Antibody variants against DegU

The target is the bacterial transcriptional regulatory protein DegU.

Target sequence: MEKLPQKPPEELILTGLVDTLELLVAQAQAYERALPLDNYPARAAVAMLGELARQALSEARDVAARVTPSTPAAHPFSPREYQVLTLVAQGLTNREIAYRLGISDRTVQFHINMIFNKTGAQSRTEAVAMALSRRWLEVET

Starting antibody Fv, numbered sequentially along each chain: VH: QVQLVQSGAEVKKPGASVKVSCKASGYTSTEILMHWVRQAPGQGLEWMGYIDPEDDEIKYNEKFKGKATMTSDTSASTAYMELSSLRSDDTAVYYCARQDLDKGSGMDYWGQGTTVTVSS VL: DIVMTQSPSTLSASVGDRVTITCKASQSVNDWLAWYQQKPGKAPKLLISDATTLQSGVPSRFSGSGSGTEFTLTISSLQPDDFATYFCQQVDRNPFTFGQGTKLEIK

The predicted pose of the binder on its target:
């Protein structure tokens, strides 16, 4: 028999809120793509609603992070990829990362390649910027 | 010495499933990926995916998503691949192969292969 | 998906010949490329890792070269044991695709 997840009530409410806001952002994006390019009033309204939804989502995620700091599991990275990306964001070279983690430079680059695959980034700087902007990665607090 | 030993040949009917095992011995590194590769009769090699047995990170070739399910049992040093809803075009030899990321891009040790035959 | 195209598909050669097998990638894979040898009924054997690195126990007559989109496996003086099928594989980008293979036959 499958067991239901055991979460605190406030965490379930926050998860539901974040999910709803993510759907709103997705809907605004879908309408933006579907609306005729010359329907300026409708496109302007959708753009404004999308921006408000993204702002609300950012705030909801900040609150969720403070209430449940254990896992911001909203990122696509493996545990090793996350370690590597965090160190790249700190400005470490492949050699320095390899030394820190006790692995080879080639293994570090392999994980960076997988990060590029998952983000669509074409450089270390771009990958870090994308991860920070998507709140997949946080700078030390 | 690293060695990969796979389970024996299987003959299955369409619609059945099969679970192939790959038991590893002789570990030398923590940065190991276990790959699965298939080879249909008279055909080339086709990469199916990998599993990282340390954290169960899995990457599938999209072609096999939904067909193949990869798992591992770290306590038994064994990787598994289950094929579901078998069809005749799933007839192939299935290899497990180890990549040591610290040693490079290639898969340096291969299992002996498991022949799966699907016929009605 | 990155398409790996090998040429030739079949190559006939004599013992002592210098043979060259080419692998072309549809987009750059840098040096994340491996070469394998496969004999009938056997698992593939790794020959070259990282485009150019000869694996332990592989005869020095085998060499790999290239980077980016074009790669070459060379056998400097063909031996009877070298008649097999050869595959390249890129490991830069998921899915980690193989070339279609090159069958090296005795003339």
């Amino acid at each position: 028999m499958e067991k239901l997840p055991q979460k605190p009530p406030e965490e379930l409410i926050l998860t539901g809120l974040v999910d709803t806001l993510e759907l709103l952002v997705a809907q605004a994006q879908a309408y933006e793509r579907a609306l005729p390019l010359d329907n300026y009033p409708a496109r302007a309204a959708v753009a404004m609603l999308g921006e408000l939804a993204r702002q609300a989502l950012s705030e909801a995620r900040d609150v969720a992070a403070r209430v449940t700091p254990s896992t911001p599991a909203a990122h696509p990275f493996s545990p090793r990829e996350y370690q590597v990306l965090t160190l790249v964001a700190q400005g470490l070279t492949n050699r320095e990362i390899a030394y820190r983690l006790g692995i080879s430079d080639r293994t570090v680059q392999f994980h960076i390649n997988m990060i590029f695959n998952k983000t669509g980034a074409q450089s270390r700087t771009e990958a870090v910027a994308m991860a920070l902007s998507r709140r997949w990665l946080e700078v030390e607090t | 010495q690293v060695q990969l030993v796979q389970s024996g040949a299987e003959v299955k009917k369409p619609g059945a499933s099969v679970k192939v095992s790959c038991k590893a011995s002789g570990y030398t590194s923590t940065e190991i990926l276990m790959h699965w590769v298939r080879q249909a009769p008279g055909q080339g090699l086709e990469w199916m995916g990998y599993i990282d047995p340390e954290d169960d990170e899995i990457k599938y070739n999209e072609k096999f998503k939904g067909k193949a399910t990869m798992t591992s049992d770290t306590s038994a040093s064994t990787a598994y691949m289950e094929l579901s809803s078998l069809r005749s075009d799933d007839t192939a030899v299935y290899y497990c192969a180890r990549q040591d990321l610290d040693k490079g891009s290639g898969m340096d040790y291969w299992g002996q292969g498991t022949t799966v035959t699907v016929s009605s | 998906d990155i398409v790996m195209t090998q040429s030739p598909s079949t190559l006939s050669a004599s013992v002592g010949d210098r043979v060259t097998i080419t692998c072309k990638a549809s987009q750059s894979v840098n040096d994340w490329l491996a070469w394998y040898q496969q004999k009938p009924g056997k698992a593939p054997k790794l020959l070259i890792s990282d485009a150019t690195t000869l694996q332990s126990g592989v005869p020095s007559r085998f060499s790999g070269s290239g980077s980016g989109t074009e790669f070459t496996l060379t056998i400097s003086s063909l031996q009877p044991d070298d008649f097999a099928t050869y595959f390249c594989q890129q490991v830069d980008r998921n899915p980690f695709t193989f070339g279609q293979g090159t069958k090296l036959e005795i003339k």

All structures and outcomes described here are computed predictions, and none has been measured in an experiment.

1. The starting design serves as the reference, and the first variant changes D to Y at light-chain position 31, in CDR-L1. Predicted binding is much weaker. In the reference, light-chain D31 forms a salt bridge with R106, which lies in a helix of the target. Tyrosine replaces that small, negatively charged group with a large neutral ring. The variant cannot be placed on DegU with confidence, so its contacts are unknown, and either the lost charge or the added bulk could be responsible.

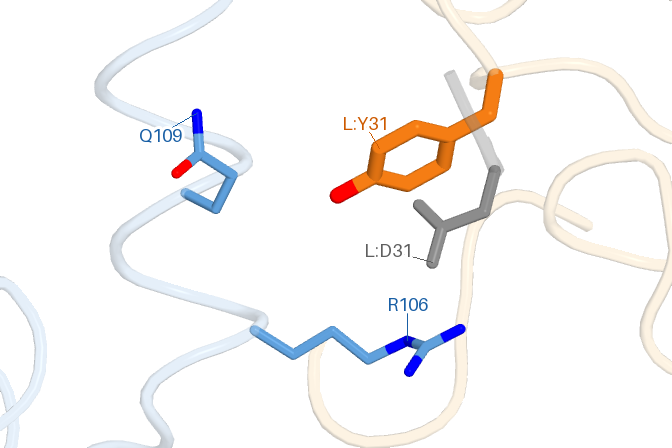
D to Y at light-chain position 31 beside target R106 and Q109, with the old side chain in gray, the new one in orange and target residues in blue. Dashes in these pictures mark polar contacts in a single prediction; the discussion ignores those that don't recur across predictions.

2. Next along CDR-L1, the mutation is W to D at light-chain position 32. It gives far weaker predicted binding than the reference. The tryptophan lies against target R106, Q109 and F110, covering a stretch of helix with one broad ring system. An aspartate could in principle pair with the arginine, but it offers little surface for packing, and no reliable complex emerges. A nearby positive charge on the target seems a poor reason to give up this aromatic contact.

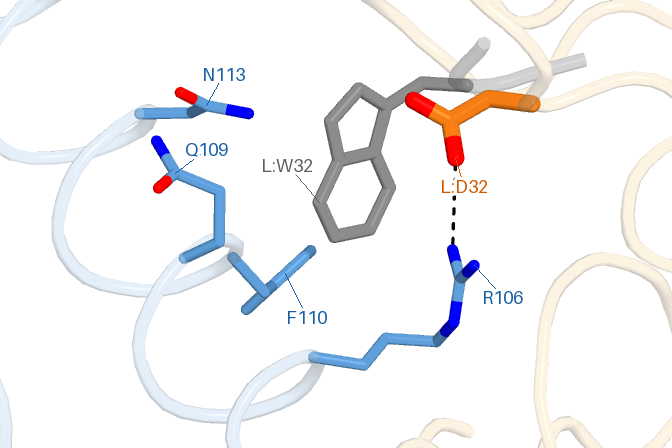
W to D at light-chain position 32, with target R106, Q109, F110 and N113.

3. This variant carries E to M at heavy-chain position 31, in CDR-H1, and its predicted binding is much weaker. The reference glutamate forms a salt bridge with target R80, hydrogen bonds to H111 and rests against I103 and T107. Methionine has a similar reach and could supply packing, but it has no charge and is a poor hydrogen-bond partner. The variant's binding geometry is uncertain, though the chemistry suggests that the polar tip of the glutamate matters.

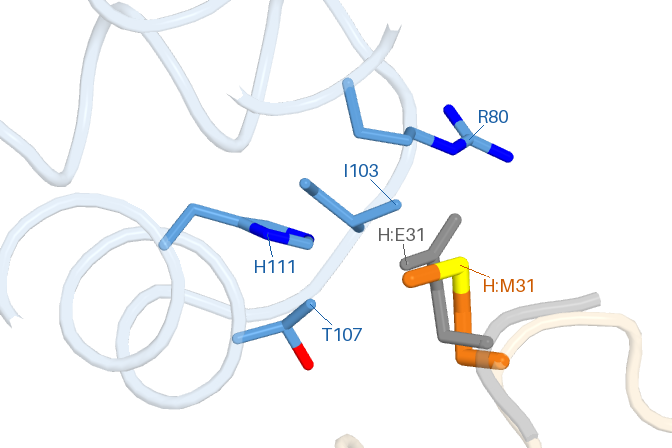
E to M at heavy-chain position 31, among target R80, I103, T107 and H111.

4. Back in CDR-L1, the mutation is D to L at light-chain position 31. Predicted binding comes out far weaker than for the reference. Leucine cannot keep the salt bridge to target R106, and the antibody no longer has a well-defined placement. Because leucine is much closer to aspartate in size and shape than tyrosine is, the missing carboxylate now looks a likelier explanation than bulk alone.

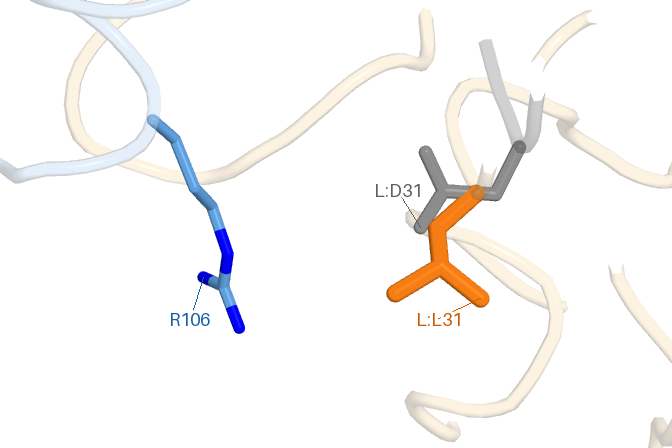
D to L at light-chain position 31, next to target R106.

5. In CDR-H3, the variant changes D to S at heavy-chain position 102. Predicted binding is much stronger. The aspartate side chain hydrogen bonds to target S104, at both its backbone and its side chain, and to T107. With serine, only the bond from the residue's own backbone to T107 remains. Heavy-chain E31 takes over the vacated bonds to S104 and T107, giving up its salt bridge with target R80 and its bond to H111, while heavy-chain L101 loses a backbone bond to T107. One reading is that this polar patch has room for a single carboxylate, and that the small neutral serine lets the better-placed glutamate occupy it. This variant becomes the reference.

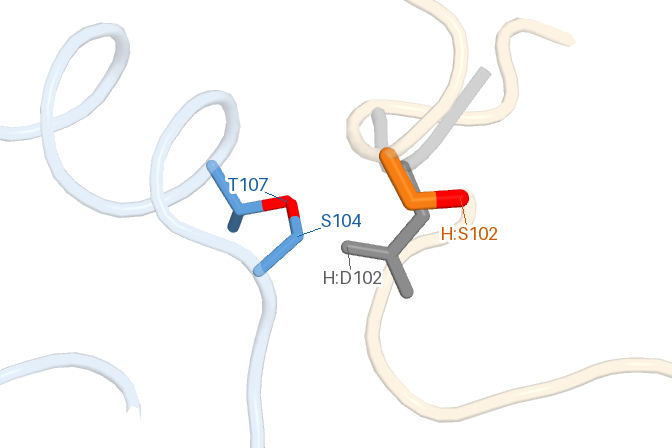
D to S at heavy-chain position 102, with the two antibodies superimposed beside target S104 and T107.

6. With that serine in place, the next mutation is L to F at heavy-chain position 33, in CDR-H1. The result is far weaker predicted binding. Both side chains touch target F110, so the contact itself survives. Elsewhere, heavy-chain S102 loses its backbone hydrogen bond to target T107, and light-chain D92 loses one to N117. Heavy-chain E54 gains packing and a salt bridge with target R80, and heavy-chain E57 is no longer close to the like-charged target E81, but these changes do not compensate. The larger ring probably shifts the antibody enough to disturb bonds on both chains. Leucine stays.

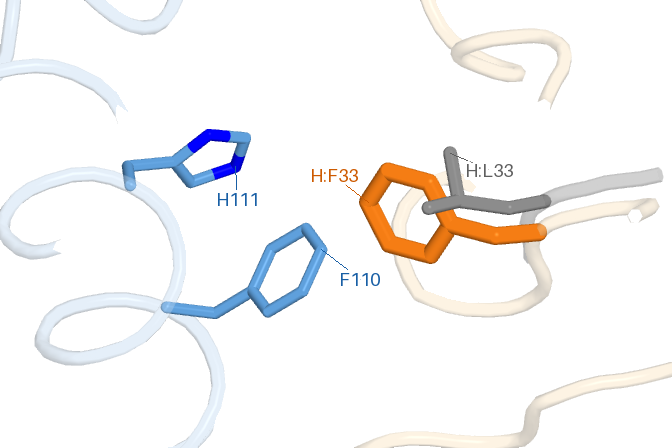
L to F at heavy-chain position 33, with target F110 and H111.

7. Reversing a charge in CDR-L3, with D to K at light-chain position 92, leaves predicted binding about the same. Lysine keeps the backbone hydrogen bond to target N117 but lacks the aspartate's side-chain bond to N113. Light-chain N94 also loses its backbone bond to N117, while the close approach of heavy-chain E57 to target E81 disappears. These effects may offset each other, and neither the negative charge nor the bond to N113 appears essential. The reference is unchanged.

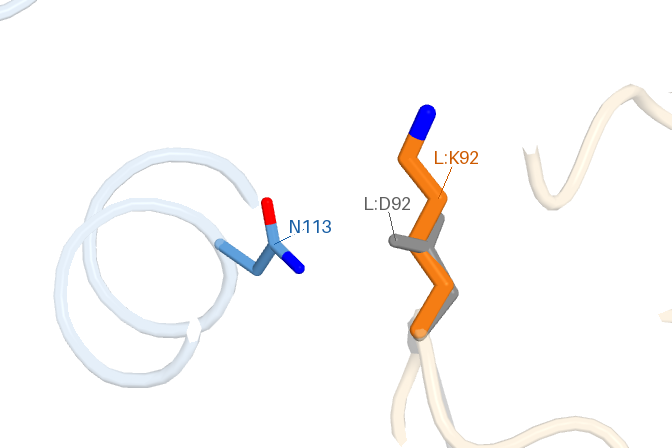
D to K at light-chain position 92, beside target N113.

8. Further along the same loop, the variant has N to R at light-chain position 94. Its predicted binding is much weaker than that of the reference. Arginine preserves the asparagine's backbone hydrogen bond to target N117 and adds contact with M114, but it also brings a positive charge close to target K118. Repulsion, perhaps together with the difficulty of fitting so long a side chain, plausibly outweighs the extra packing.

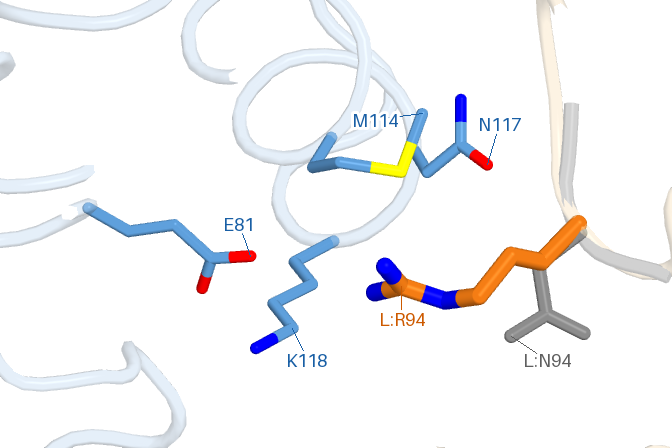
N to R at light-chain position 94, with target E81, M114, N117 and K118.

9. Also in CDR-L3, F to P at light-chain position 96 makes predicted binding far weaker. The phenylalanine sits against target F110 and M114, a hydrophobic patch on one face of the helix. Proline has much less reach and also restricts the backbone of the loop. With no dependable structure for the variant complex, lost packing cannot be separated from a change in loop shape.

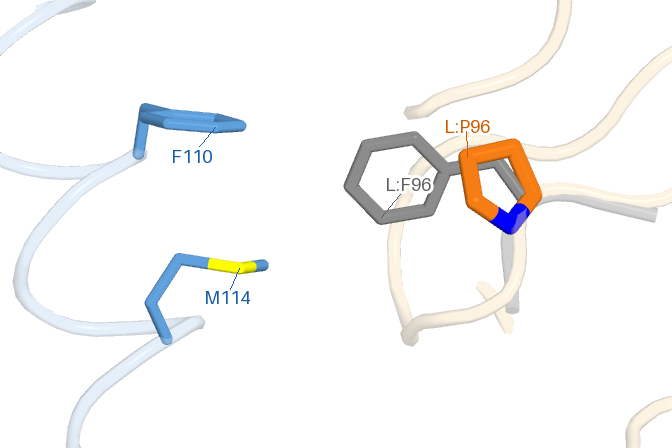
F to P at light-chain position 96, facing target F110 and M114.

10. This variant tests a small polar residue in CDR-L1, with D to T at light-chain position 31. Predicted binding is much weaker. Threonine can form hydrogen bonds, but it cannot replace the salt bridge to target R106, and the way the variant sits on DegU is unresolved. Aromatic, aliphatic and small polar replacements have all fared badly here, which points to the negative charge as the feature this position needs.

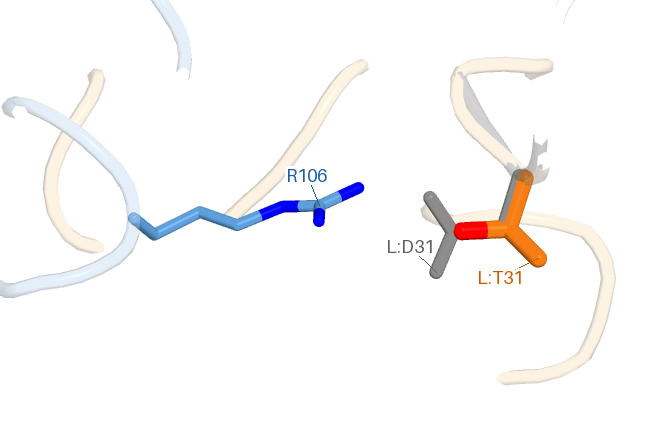
D to T at light-chain position 31 near target R106, with the variant overlaid on the reference complex.

11. In CDR-H3, the mutation is L to N at heavy-chain position 101. Against the reference, predicted binding is far weaker. Leucine provides a nonpolar surface for target T107 and F110. Asparagine is branched in a similar way, but its amide is costly to bury without hydrogen-bond partners. The variant yields no trustworthy arrangement to inspect, so the need for a hydrophobic residue is an inference from the leucine's contacts.

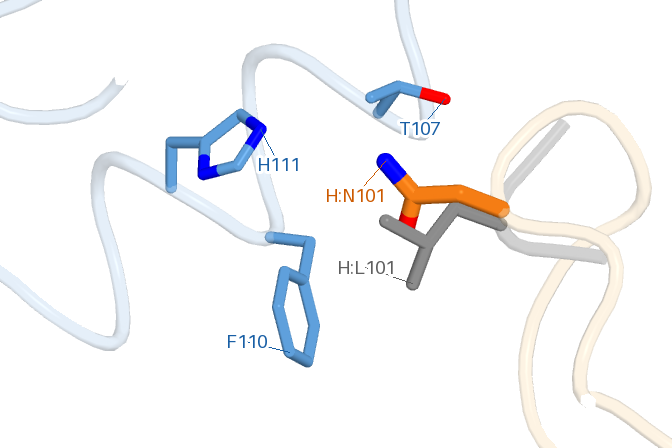
L to N at heavy-chain position 101, overlaid on the reference complex with target T107, F110 and H111.

12. Shortening an acidic side chain in CDR-H2, by E to D at heavy-chain position 57, leaves predicted binding essentially unchanged. Both residues touch target S78 and lie near the negatively charged E81, but only glutamate forms a salt bridge with target K118. That bridge seems to contribute little, possibly because the neighboring target acid offsets the attraction. Salt bridges evidently differ in value across this interface. The reference keeps its glutamate.

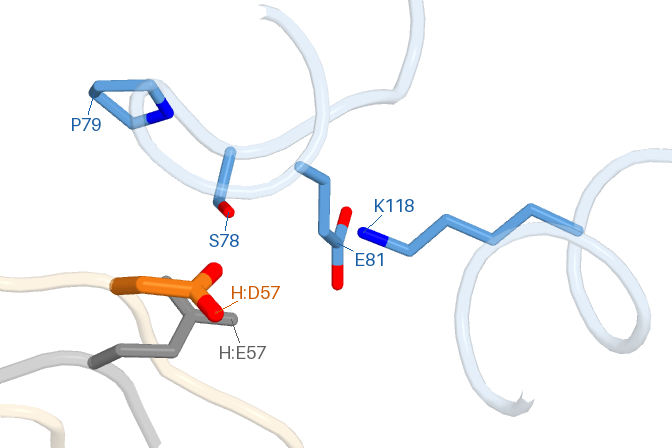
E to D at heavy-chain position 57, with target S78, P79, E81 and K118.

13. Returning to CDR-L3, the variant changes N to T at light-chain position 94. Predicted binding is stronger. Asparagine bonds to target N117 through its backbone, whereas threonine uses its side-chain hydroxyl. Light-chain D92 loses its own backbone bond to N117, and heavy-chain K59 is no longer close to the like-charged target K118. The gain may come from the new hydrogen bond, the reduced repulsion or both. Together with the arginine result, it suggests that a compact, uncharged residue suits this site. The variant becomes the reference, carrying heavy-chain S102 and light-chain T94.

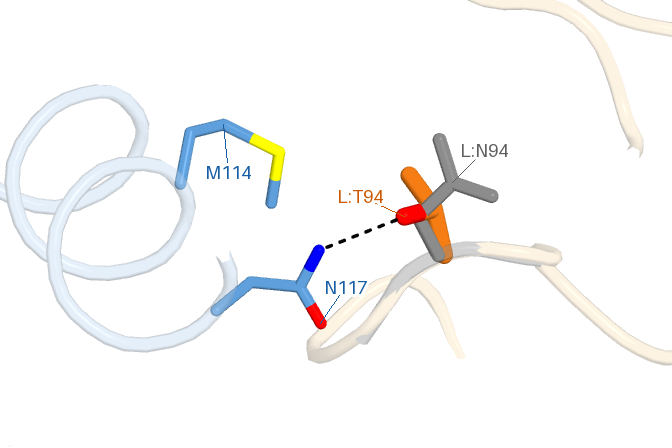
N to T at light-chain position 94, with the two antibodies superimposed beside target M114 and N117.

14. On that background, D to L at light-chain position 92 gives stronger predicted binding. Leucine packs against target N113 where aspartate makes a hydrogen bond. The backbone bond from light-chain position 92 to target N117 returns, and light-chain T94 adds a backbone bond to the same residue. The leucine may help CDR-L3 settle against the helix. Lysine also removes the acid but brings no gain, which suggests that nonpolar packing is what helps, although that comparison was made without light-chain T94. The leucine is carried forward into the reference.

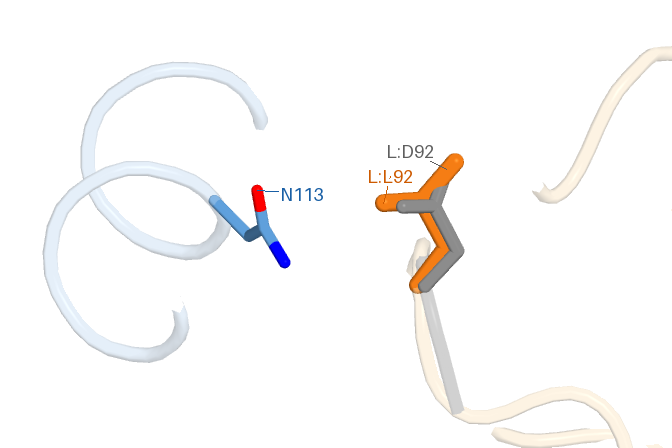
D to L at light-chain position 92, with the two antibodies superimposed beside target N113.

15. In CDR-H2, the mutation is D to G at heavy-chain position 56. Predicted binding stays about level with the reference. Neither residue makes a consistent contact with DegU, which is probably why removing the charge and freeing the backbone have little effect. The mutation is not kept.

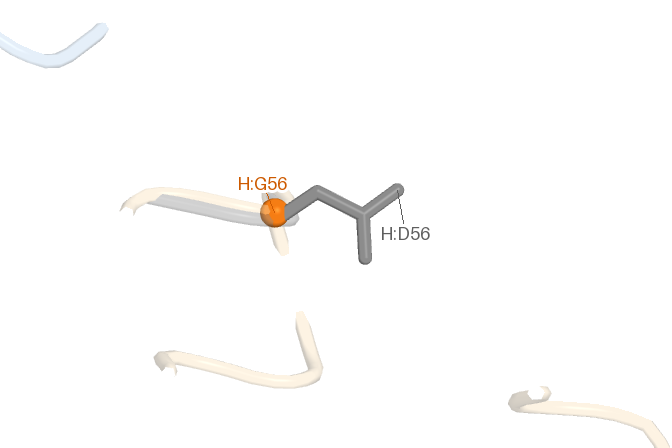
D to G at heavy-chain position 56, with no target residue near enough to be drawn.

The best design overall is variant 14, which combines D to S at heavy-chain position 102, N to T at light-chain position 94 and D to L at light-chain position 92. Its predicted binding is much stronger than that of the starting design, and its interface is modelled with confidence.

Final sequence: VH: QVQLVQSGAEVKKPGASVKVSCKASGYTSTEILMHWVRQAPGQGLEWMGYIDPEDDEIKYNEKFKGKATMTSDTSASTAYMELSSLRSDDTAVYYCARQDLSKGSGMDYWGQGTTVTVSS VL: DIVMTQSPSTLSASVGDRVTITCKASQSVNDWLAWYQQKPGKAPKLLISDATTLQSGVPSRFSGSGSGTEFTLTISSLQPDDFATYFCQQVLRTPFTFGQGTKLEIK

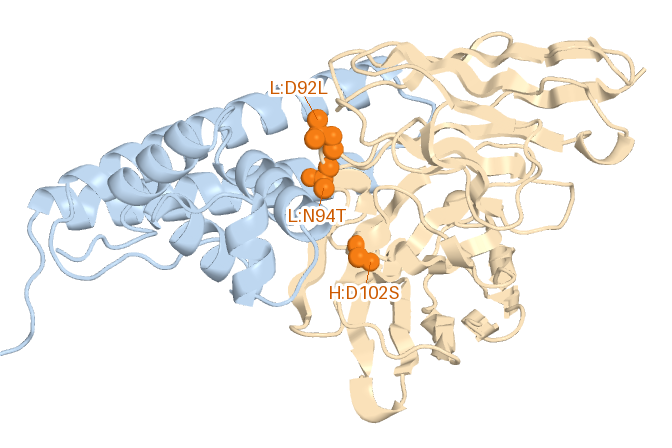
The whole final complex, with DegU in pale blue, the antibody in pale orange and the side chains that differ from the start as orange spheres.

The predictions favor a binder that surrounds target F110 with hydrophobic side chains. Heavy-chain L33, Y50 and L101 and light-chain W32 and F96 all touch it, although the tyrosine is untested by mutation. The preferred pattern is aromatic rings at the two light-chain positions and leucines at heavy-chain positions 33 and 101.

Around that core, the predictions favor acids at particular sites. Light-chain D31 pairs with target R106, as does the untested light-chain D50. Heavy-chain E31 bonds to target S104 and T107 when heavy-chain position 102 holds a small, neutral serine. Toward target N113 and N117, the favored residues are a nonpolar leucine at light-chain position 92 and a compact, hydrogen-bonding threonine at light-chain position 94. Heavy-chain positions 56 and 57 tolerate the mutations tried.

For predicted binding, the changes to avoid are removing the acid at position 31 of either chain, giving up the aromatic rings at light-chain positions 32 and 96, enlarging heavy-chain L33, making heavy-chain L101 polar, and placing a long, positive side chain at light-chain position 94 beside target K118.